Designing an antibody against a viral tail protein

The site on this tail protein, from a viral metagenome, poses a mixed chemical problem. Its strands and loops carry aromatic rings alongside arginines and acidic side chains, so an antibody Fv must cover greasy surface without leaving buried charges unpaired. Nothing here has been made or tested; all structures and outcomes are computed.

Target: MVKSVERRYGWETTSFRNKEGVLHNTRGPAIKTDYGGGQWDRTWYASGLRHRAGGPAEENSDGRQWWYTHGKLHRTDGPAVTFPEGNAVGHQFWIDGVPYTKEAFDLQAALMNLQIA

Starting antibody: VH: DVQLQESGPSLVKPSQTLSLTCSVTGDSIRAGEWSWIRKFPGNRLEYMGYVYSEDGAVYNPSLKSRISITRDTSKNQYYLDLNSVTTEDTATYYCANYNLDYWGQGTLVTVSA VL: DIVLTQSPATLSVTPGNSVSLSCRASQSIFSSLHWYQQKSHESPRLLIKAAKFLLSGIPSRFSGSGSGTDFTLSINSVETEDFGMYFCQQDFVTTLTFGGGTKLEIK

Predicted complex (target, then binder):
């Protein structure tokens, strides 16, 4: 896994790539930027696709969280897009890249969670 | 040194499909996500969507029934197809990376009978 | 939908004077607001990321401020190469939007 550090935007960005040159990190975010002053962005990738098991694959210091599985917005135990202070456009529900209303999500997630494995 | 270059026709007739190519140099298009943006007469910018894999793209909902963004990693290119165009699709089309910090020079597409 | 409202639509200034350009979001977007410059016959150029972080190679006369709903791009001592369009853009939600732009022109 190849680590690089770049200061292209007047701040520091660290990235991790596999031997094929695509973004990849199994131990943490594959891209992280430190803006200073306690502000940052972090994004997880597996083999070139946004992905994180057990947590959001994109998050920032303001508390924004986006959950991805293999490049698609996805979460079955809650909203895949969340914001720290919920708003009219705030939390969004996505399964395998498909958006759902809260009501449709609860039904679909319940059906998926009843499956074995 | 990432560079992006749009190519395609400058004139498209109504009801046809607008098809554009973005050629990327200086990085592999497998190493991220790649966007299309357009600027209408009157300077309004619209984000159209991005491609993230061979089978995966995210689209602006206003365009979802008409738009396709695809990529070819062997050519290091990605593509815009916009179906059933009208004169209201006349705009300058830009390719850009996901973070919108690398942009192509733009190509004007006029939709006219 | 997050609407970004830029004002004024046109701003006339004599080179050497300072200006401020406004962008207002229809709801809080925290610091997820970015500023672009577009000169005639050029593509947009990112100037400021995350409300206040100036990109490398952008002159220090440019600065950004604000959070939440109200954002400002400031240019101290405008130079002739600064004339053109300025756009704000948000990426707080997955449907990215741009402001309507401010045209900076010579007085």
């Amino acid at each position: 896994m190849v680590k690089s550090v770049e200061r292209r935007y007047g701040w520091e960005t660290t990235s991790f790539r596999n031997k094929e040159g695509v973004l990849h990190n199994t131990r943490g975010p594959a891209i992280k930027t430190d803006y200073g002053g306690g502000q940052w962005d972090r994004t997880w990738y597996a083999s070139g696709l946004r992905h994180r098991a057990g947590g959001p694959a994109e998050e920032n210091s303001d508390g924004r969280q986006w959950w991805y599985t293999h490049g698609k917005l996805h979460r079955t135990d809650g909203p895949a897009v969340t914001f720290p202070e919920g708003n009219a456009v705030g939390h969004q529900f996505w399964i395998d890249g498909v958006p759902y209303t809260k009501e449709a999500f609860d039904l679909q997630a319940a059906l998926m969670n009843l499956q074995i494995a | 040194d990432v560079q992006l270059q749009e190519s395609g026709p400058s004139l498209v007739k109504p009801s046809q499909t607008l098809s554009l190519t973005c050629s990327v140099t200086g990085d592999s298009i497998r190493a991220g996500e790649w966007s299309w943006i357009r600027k209408f007469p009157g300077n309004r910018l619209e984000y159209m969507g991005y491609v993230y894999s061979e089978d995966g793209a995210v689209y602006n909902p206003s365009l979802k029934s008409r738009i396709s963004i695809t990529r070819d990693t062997s050519k290091n290119q990605y593509y815009l197809d916009l179906n059933s165009v009208t004169t209201e699709d006349t705009a300058t089309y830009y390719c850009a990376n996901y973070n919108l910090d690398y942009w192509g020079q733009g190509t004007l597409v006029t939709v006219s009978a | 939908d997050i609407v970004l409202t830029q004002s004024p639509a046109t701003l006339s200034v004599t080179p050497g004077n300072s200006v401020s350009l406004s962008c207002r979001a229809s709801q809080s977007i925290f610091s997820s607001l970015h500023w672009y410059q577009q000169k005639s016959h050029e593509s947009p150029r990112l100037l400021i990321k995350a409300a206040k972080f100036l990109l490398s190679g952008i002159p220090s006369r440019f600065s950004g401020s604000g959070s939440g709903t109200d954002f400002t791009l400031s240019i101290n001592s405008v130079e002739t190469e600064d004339f053109g369009m300025y756009f704000c853009q948000q990426d707080f939600v997955t449907t990215l939007t741009f402001g309507g732009g401010t045209k900076l022109e010579i007085k």

Numbering is sequential along each chain. Residues called heavy or light belong to the antibody.

Q: What happens with threonine in place of light Phe92, in CDR-L3?

A: The modelled interface improves, and this variant becomes the reference, the design that further mutations build on and are compared with. Threonine rests against target Phe83, as the ring did. Light Phe30 now reaches Phe83 too, while heavy Tyr52 loses target Lys72. The smaller residue may let the light loops settle around Phe83.

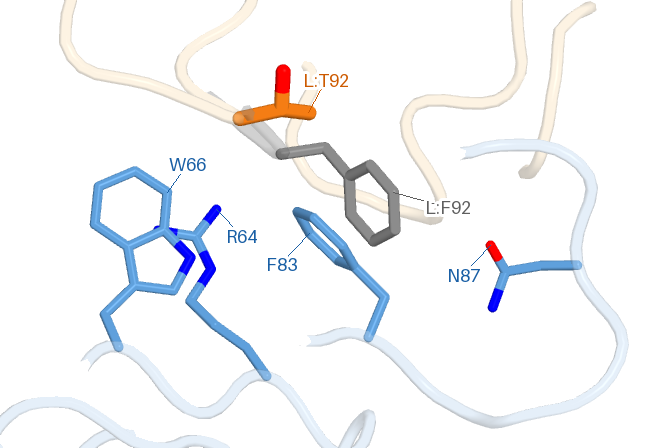
Threonine (orange) in place of light Phe92 (gray), with target Arg64, Trp66, Phe83 and Asn87 (blue). Dashes in these pictures mark polar contacts in a single prediction; some don't hold up in repeat predictions, and the text doesn't count them.

Q: What about tyrosine in place of heavy Ala31, in CDR-H1?

A: The modelled interface deteriorates, so alanine stays. It only grazes target Arg17 and Gly21, and the variant cannot be placed reliably. There may be too little room for a ring.

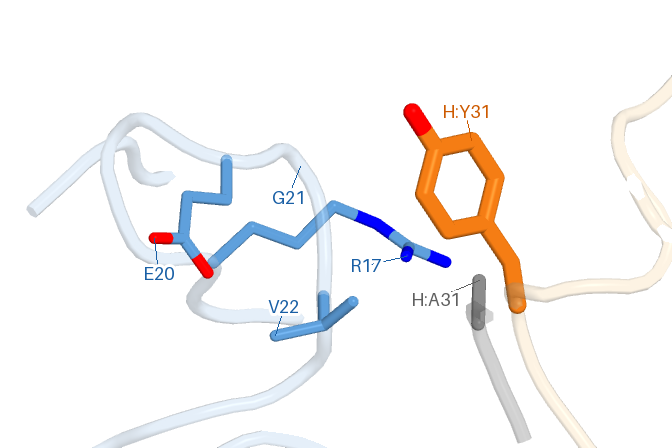
Tyrosine in place of heavy Ala31, with target Arg17, Glu20, Gly21 and Val22.

Q: How does isoleucine in place of heavy Glu33 (CDR-H1) fare alongside tryptophan in place of light Gln27 (CDR-L1)?

A: The modelled interface deteriorates sharply, and both are dropped. Glu33 forms a salt bridge with target Arg50 and a hydrogen bond with target Tyr45, while Gln27 lies against target Val89. Isoleucine can form neither bond, but the new pose is uncertain and either mutation could be responsible.

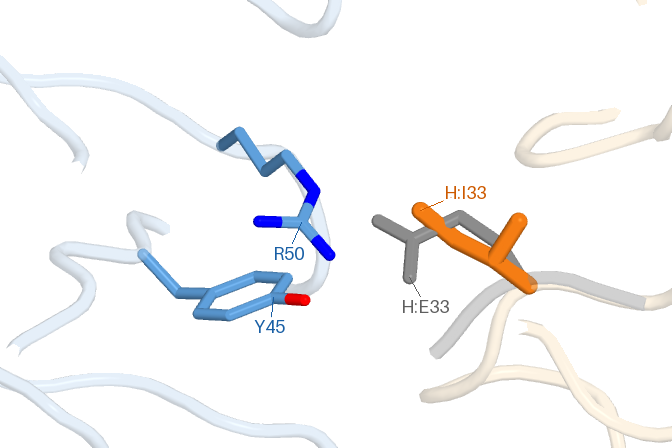
Isoleucine in place of heavy Glu33, overlaid on the reference pose, with target Tyr45 and Arg50.

Q: And leucine in place of light Ser28 (CDR-L1), with phenylalanine in place of light Leu55 (CDR-L2)?

A: With this pair the modelled interface deteriorates, and neither is kept. Position 28 trades faint contact with target Ala88 and Val89 for packing against Asn87. Position 55 meets target Trp11 either way. These contacts do not explain the decline.

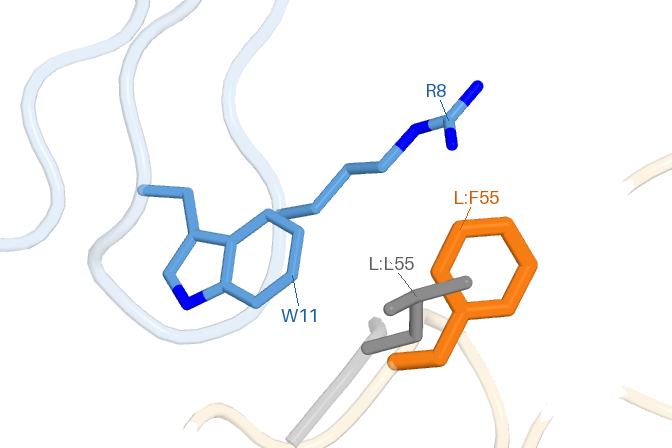
Phenylalanine in place of light Leu55, with target Arg8 and Trp11.

Q: What does glutamine in place of light Phe53, in CDR-L2, do?

A: The modelled interface deteriorates greatly, and the reference stands. Phenylalanine sits against target Trp11, Tyr35 and Gln39, whereas glutamine yields no dependable pose. A polar amide probably suits this largely aromatic patch poorly.

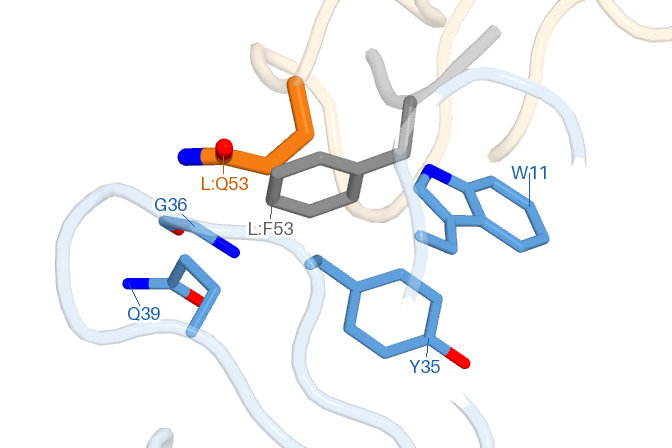
Glutamine in place of light Phe53, with target Trp11, Tyr35 and Gln39.

Q: What follows from tryptophan in place of heavy Glu33, plus valine in place of light Phe53?

A: The modelled interface deteriorates severely, and the pair is discarded. Tryptophan cannot balance the charge of target Arg50, and valine may be too short to cover target Tyr35 and Gln39. With two mutations and no trustworthy pose, the cause stays open.

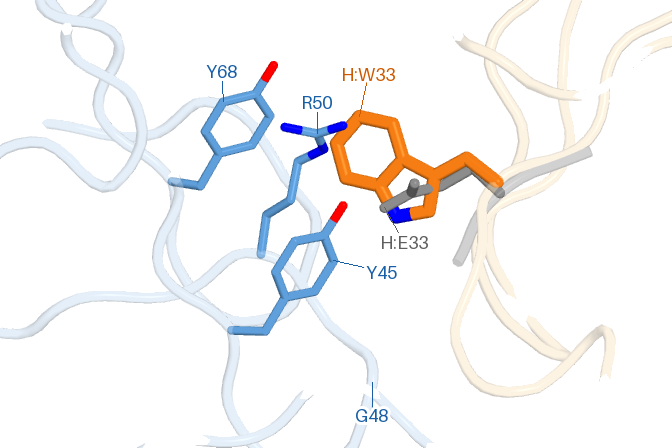
Tryptophan in place of heavy Glu33, overlaid on the reference pose, with target Tyr45, Arg50 and Tyr68.

Q: How about asparagine in place of light Asp91, in CDR-L3?

A: The modelled interface holds about level, and aspartate stays. Its salt bridge with target Arg64 gives way to glancing contact with Arg64 and Trp66, while light Thr94 gains target Trp94. The bridge may be worth little, or the new contact may offset its loss.

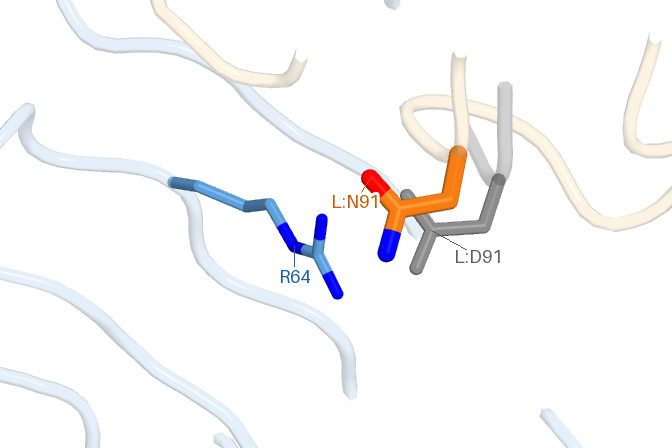
Asparagine in place of light Asp91, with target Arg64.

Q: What happens with glutamate in place of heavy Tyr98, in CDR-H3?

A: The modelled interface deteriorates steeply, so tyrosine remains. It lies against target Arg50, and aromatic rings pair well with arginine's flat, charged group. Glutamate offers the opposite charge yet gives no reliable pose, suggesting that charge cannot replace the ring.

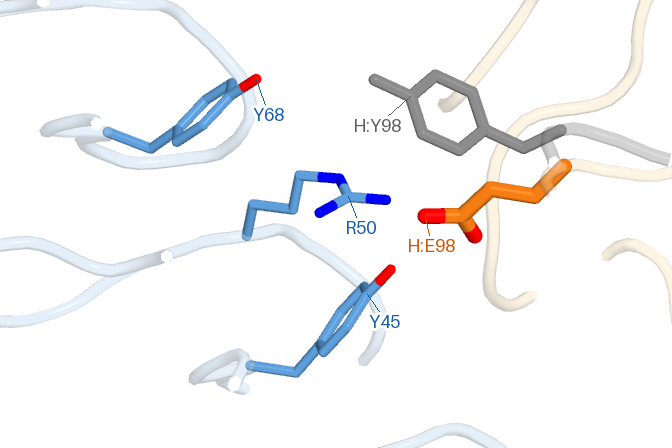
Glutamate in place of heavy Tyr98, overlaid on the reference pose, with target Tyr45, Arg50 and Tyr68.

Q: And alanine in place of heavy Tyr98?

A: Again the modelled interface deteriorates greatly, and the mutation is dropped. The pose is uncertain, but a methyl group presumably leaves most of the contact with target Arg50 unfilled.

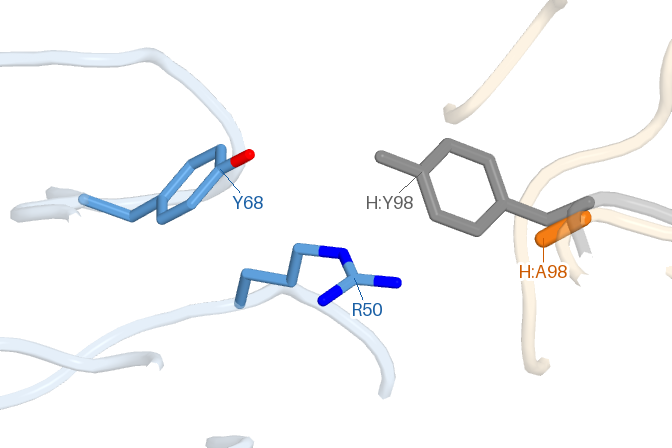
Alanine in place of heavy Tyr98, overlaid on the reference pose, with target Arg50 and Tyr68.

Q: What about valine in place of heavy Tyr98?

A: Here too the modelled interface deteriorates sharply, with no settled pose, and tyrosine stays. Acidic, small and branched hydrophobic replacements all fall short, which points to a need for a large, flat side chain against target Arg50.

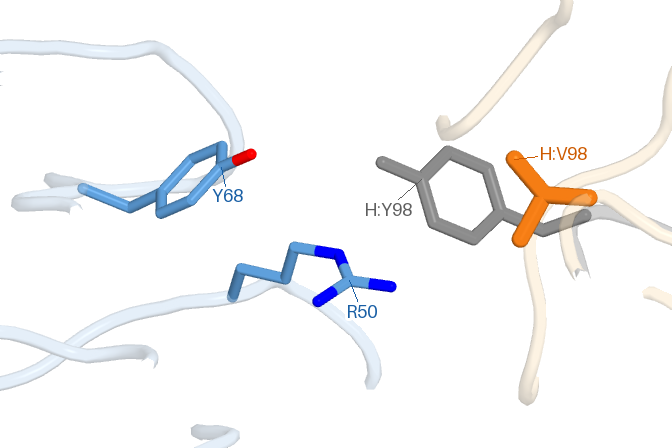
Valine in place of heavy Tyr98, overlaid on the reference pose, with target Arg50 and Tyr68.

Q: How does leucine in place of light Phe53 fare?

A: The modelled interface improves, and leucine joins light Thr92 in the reference. It keeps target Tyr35 and Gln39 but gives up Trp11. Light Lys49, in the framework, gains target Tyr35, although heavy Asp1 comes near the like charge of target Glu6. Leucine may fit more easily than the ring while supplying the nonpolar surface that glutamine lacks.

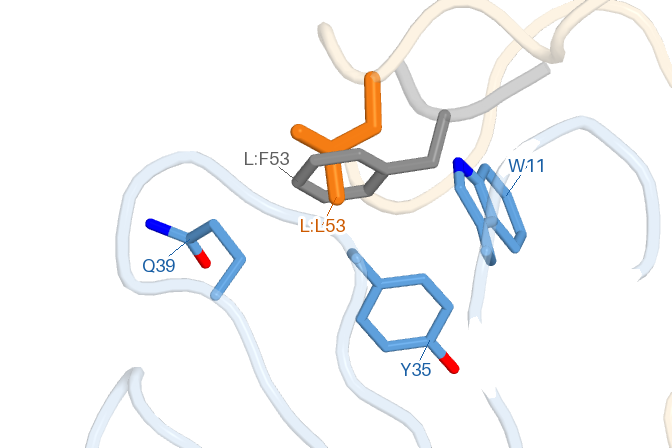
Leucine in place of light Phe53, with target Trp11, Tyr35 and Gln39.

Q: What does aspartate in place of heavy Arg30, in CDR-H1, do?

A: The modelled interface deteriorates severely, and arginine is retained. It donates a hydrogen bond to the backbone of target Glu20 and leans on Val22. The variant has no clear pose; aspartate probably lacks the reach, and its charge may repel Glu20.

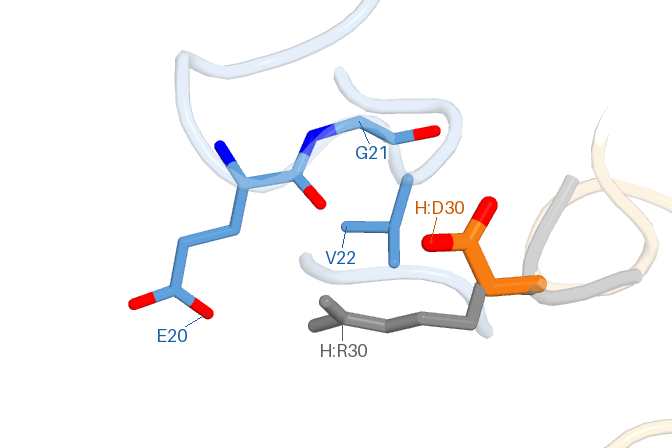
Aspartate in place of heavy Arg30, overlaid on the reference pose, with target Glu20, Gly21 and Val22.

Q: What comes of glycine in place of light Phe30 (CDR-L1), with phenylalanine in place of light Leu53?

A: The modelled interface deteriorates greatly, and neither is adopted. In the reference, Phe30 covers target Phe83 and Glu85, and Leu53 meets target Tyr35 and Gln39. The variant cannot be positioned with confidence. Since it differs from the previous reference only by the glycine, losing the Phe30 ring is probably the larger cost.

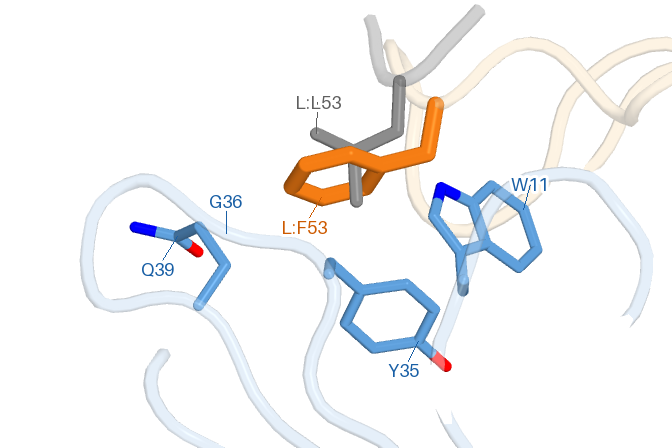
Phenylalanine in place of light Leu53, with target Trp11, Tyr35 and Gln39.

Q: And phenylalanine in place of light Leu55, by itself?

A: The modelled interface deteriorates steeply, so leucine stays. It nestles against target Tyr9 and Trp11, while the variant's pose is unresolved. A rigid, bulkier ring may fit badly here, consistent with the earlier pair that included it.

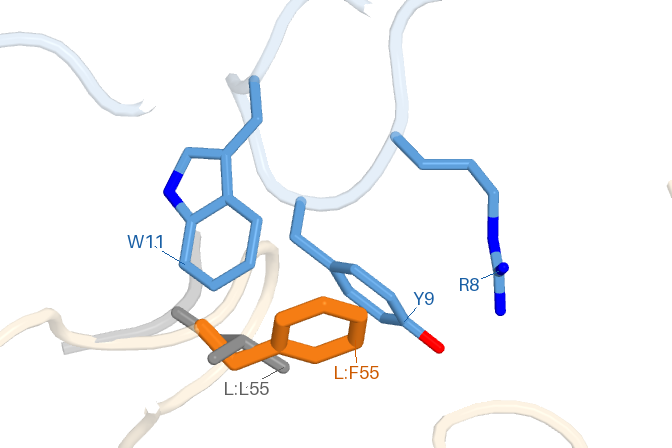
Phenylalanine in place of light Leu55, overlaid on the reference pose, with target Arg8, Tyr9 and Trp11.

Q: How about glycine in place of light Ser31, in CDR-L1?

A: The modelled interface is essentially unchanged, and the reference stands. Serine brushes target Asp62, whereas glycine makes a backbone hydrogen bond to target Arg64. Light Phe30 gains Arg64 and light Leu53 gains target Trp11, but heavy Asp101 loses target Tyr9 and light Asp91 loses its salt bridge. Gains and losses appear to cancel.

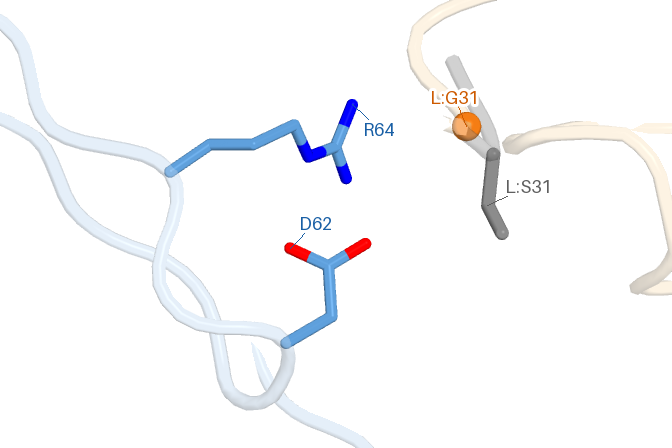
Glycine in place of light Ser31, with target Asp62 and Arg64.

Q: What happens with threonine in place of light Ser31, plus glycine in place of light Ser56 (CDR-L2)?

A: The modelled interface improves, and both enter the reference. Threonine turns a faint contact with target Asp62 into a hydrogen bond. Glycine gives up serine's packing against target Tyr9 but keeps the hydrogen bond between their backbones. The new bond or a more flexible backbone could help, but neither mutation is tried alone.

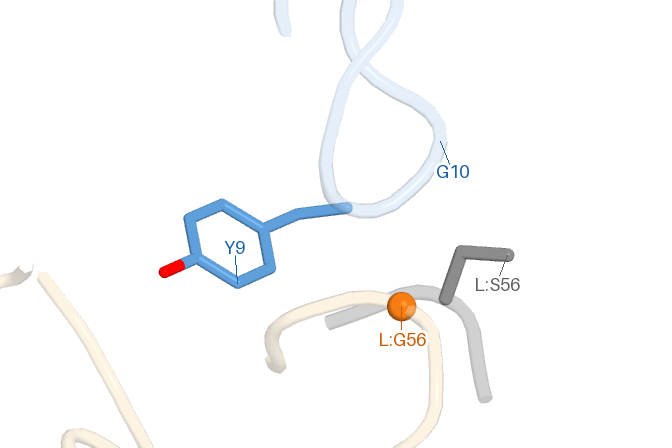
Glycine in place of light Ser56, with target Tyr9 and Gly10.

This variant is the best overall, with a modelled interface greatly improved over the start. Its mutations are light Thr31, Leu53, Gly56 and Thr92.

Final antibody: VH: DVQLQESGPSLVKPSQTLSLTCSVTGDSIRAGEWSWIRKFPGNRLEYMGYVYSEDGAVYNPSLKSRISITRDTSKNQYYLDLNSVTTEDTATYYCANYNLDYWGQGTLVTVSA VL: DIVLTQSPATLSVTPGNSVSLSCRASQSIFTSLHWYQQKSHESPRLLIKAAKLLLGGIPSRFSGSGSGTDFTLSINSVETEDFGMYFCQQDTVTTLTFGGGTKLEIK

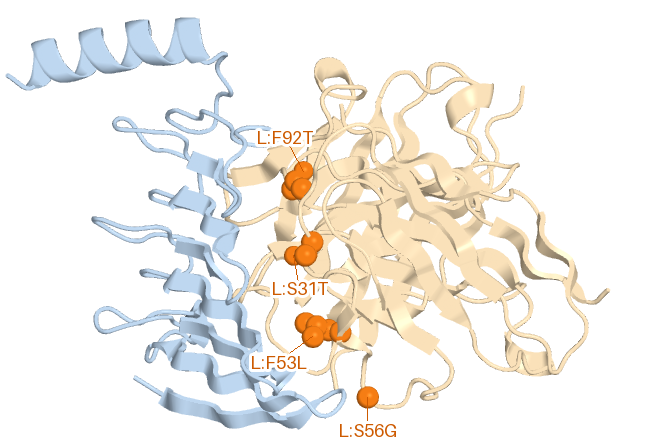
The final complex, with the target pale blue, the antibody pale orange and the changed side chains as orange spheres.

On the heavy chain, the predictions favor an aromatic ring at 98 against target Arg50, and a long hydrogen-bond donor at 30 reaching target Glu20. An acid at heavy 33, bonded to target Arg50 and Tyr45, also looks valuable, though it changes only in pairs.

On the light chain, they favor phenylalanine at 30 and the smaller threonine at 92 around target Phe83, with leucines at 53 and 55 against the target's aromatic rings. Threonine at 31 and glycine at 56 are favored together, while the charge at 91 appears dispensable.

They argue against removing the rings at heavy 98 or light 30, reversing the charge at heavy 30, putting a polar amide at light 53, or adding rings at heavy 31 or light 55.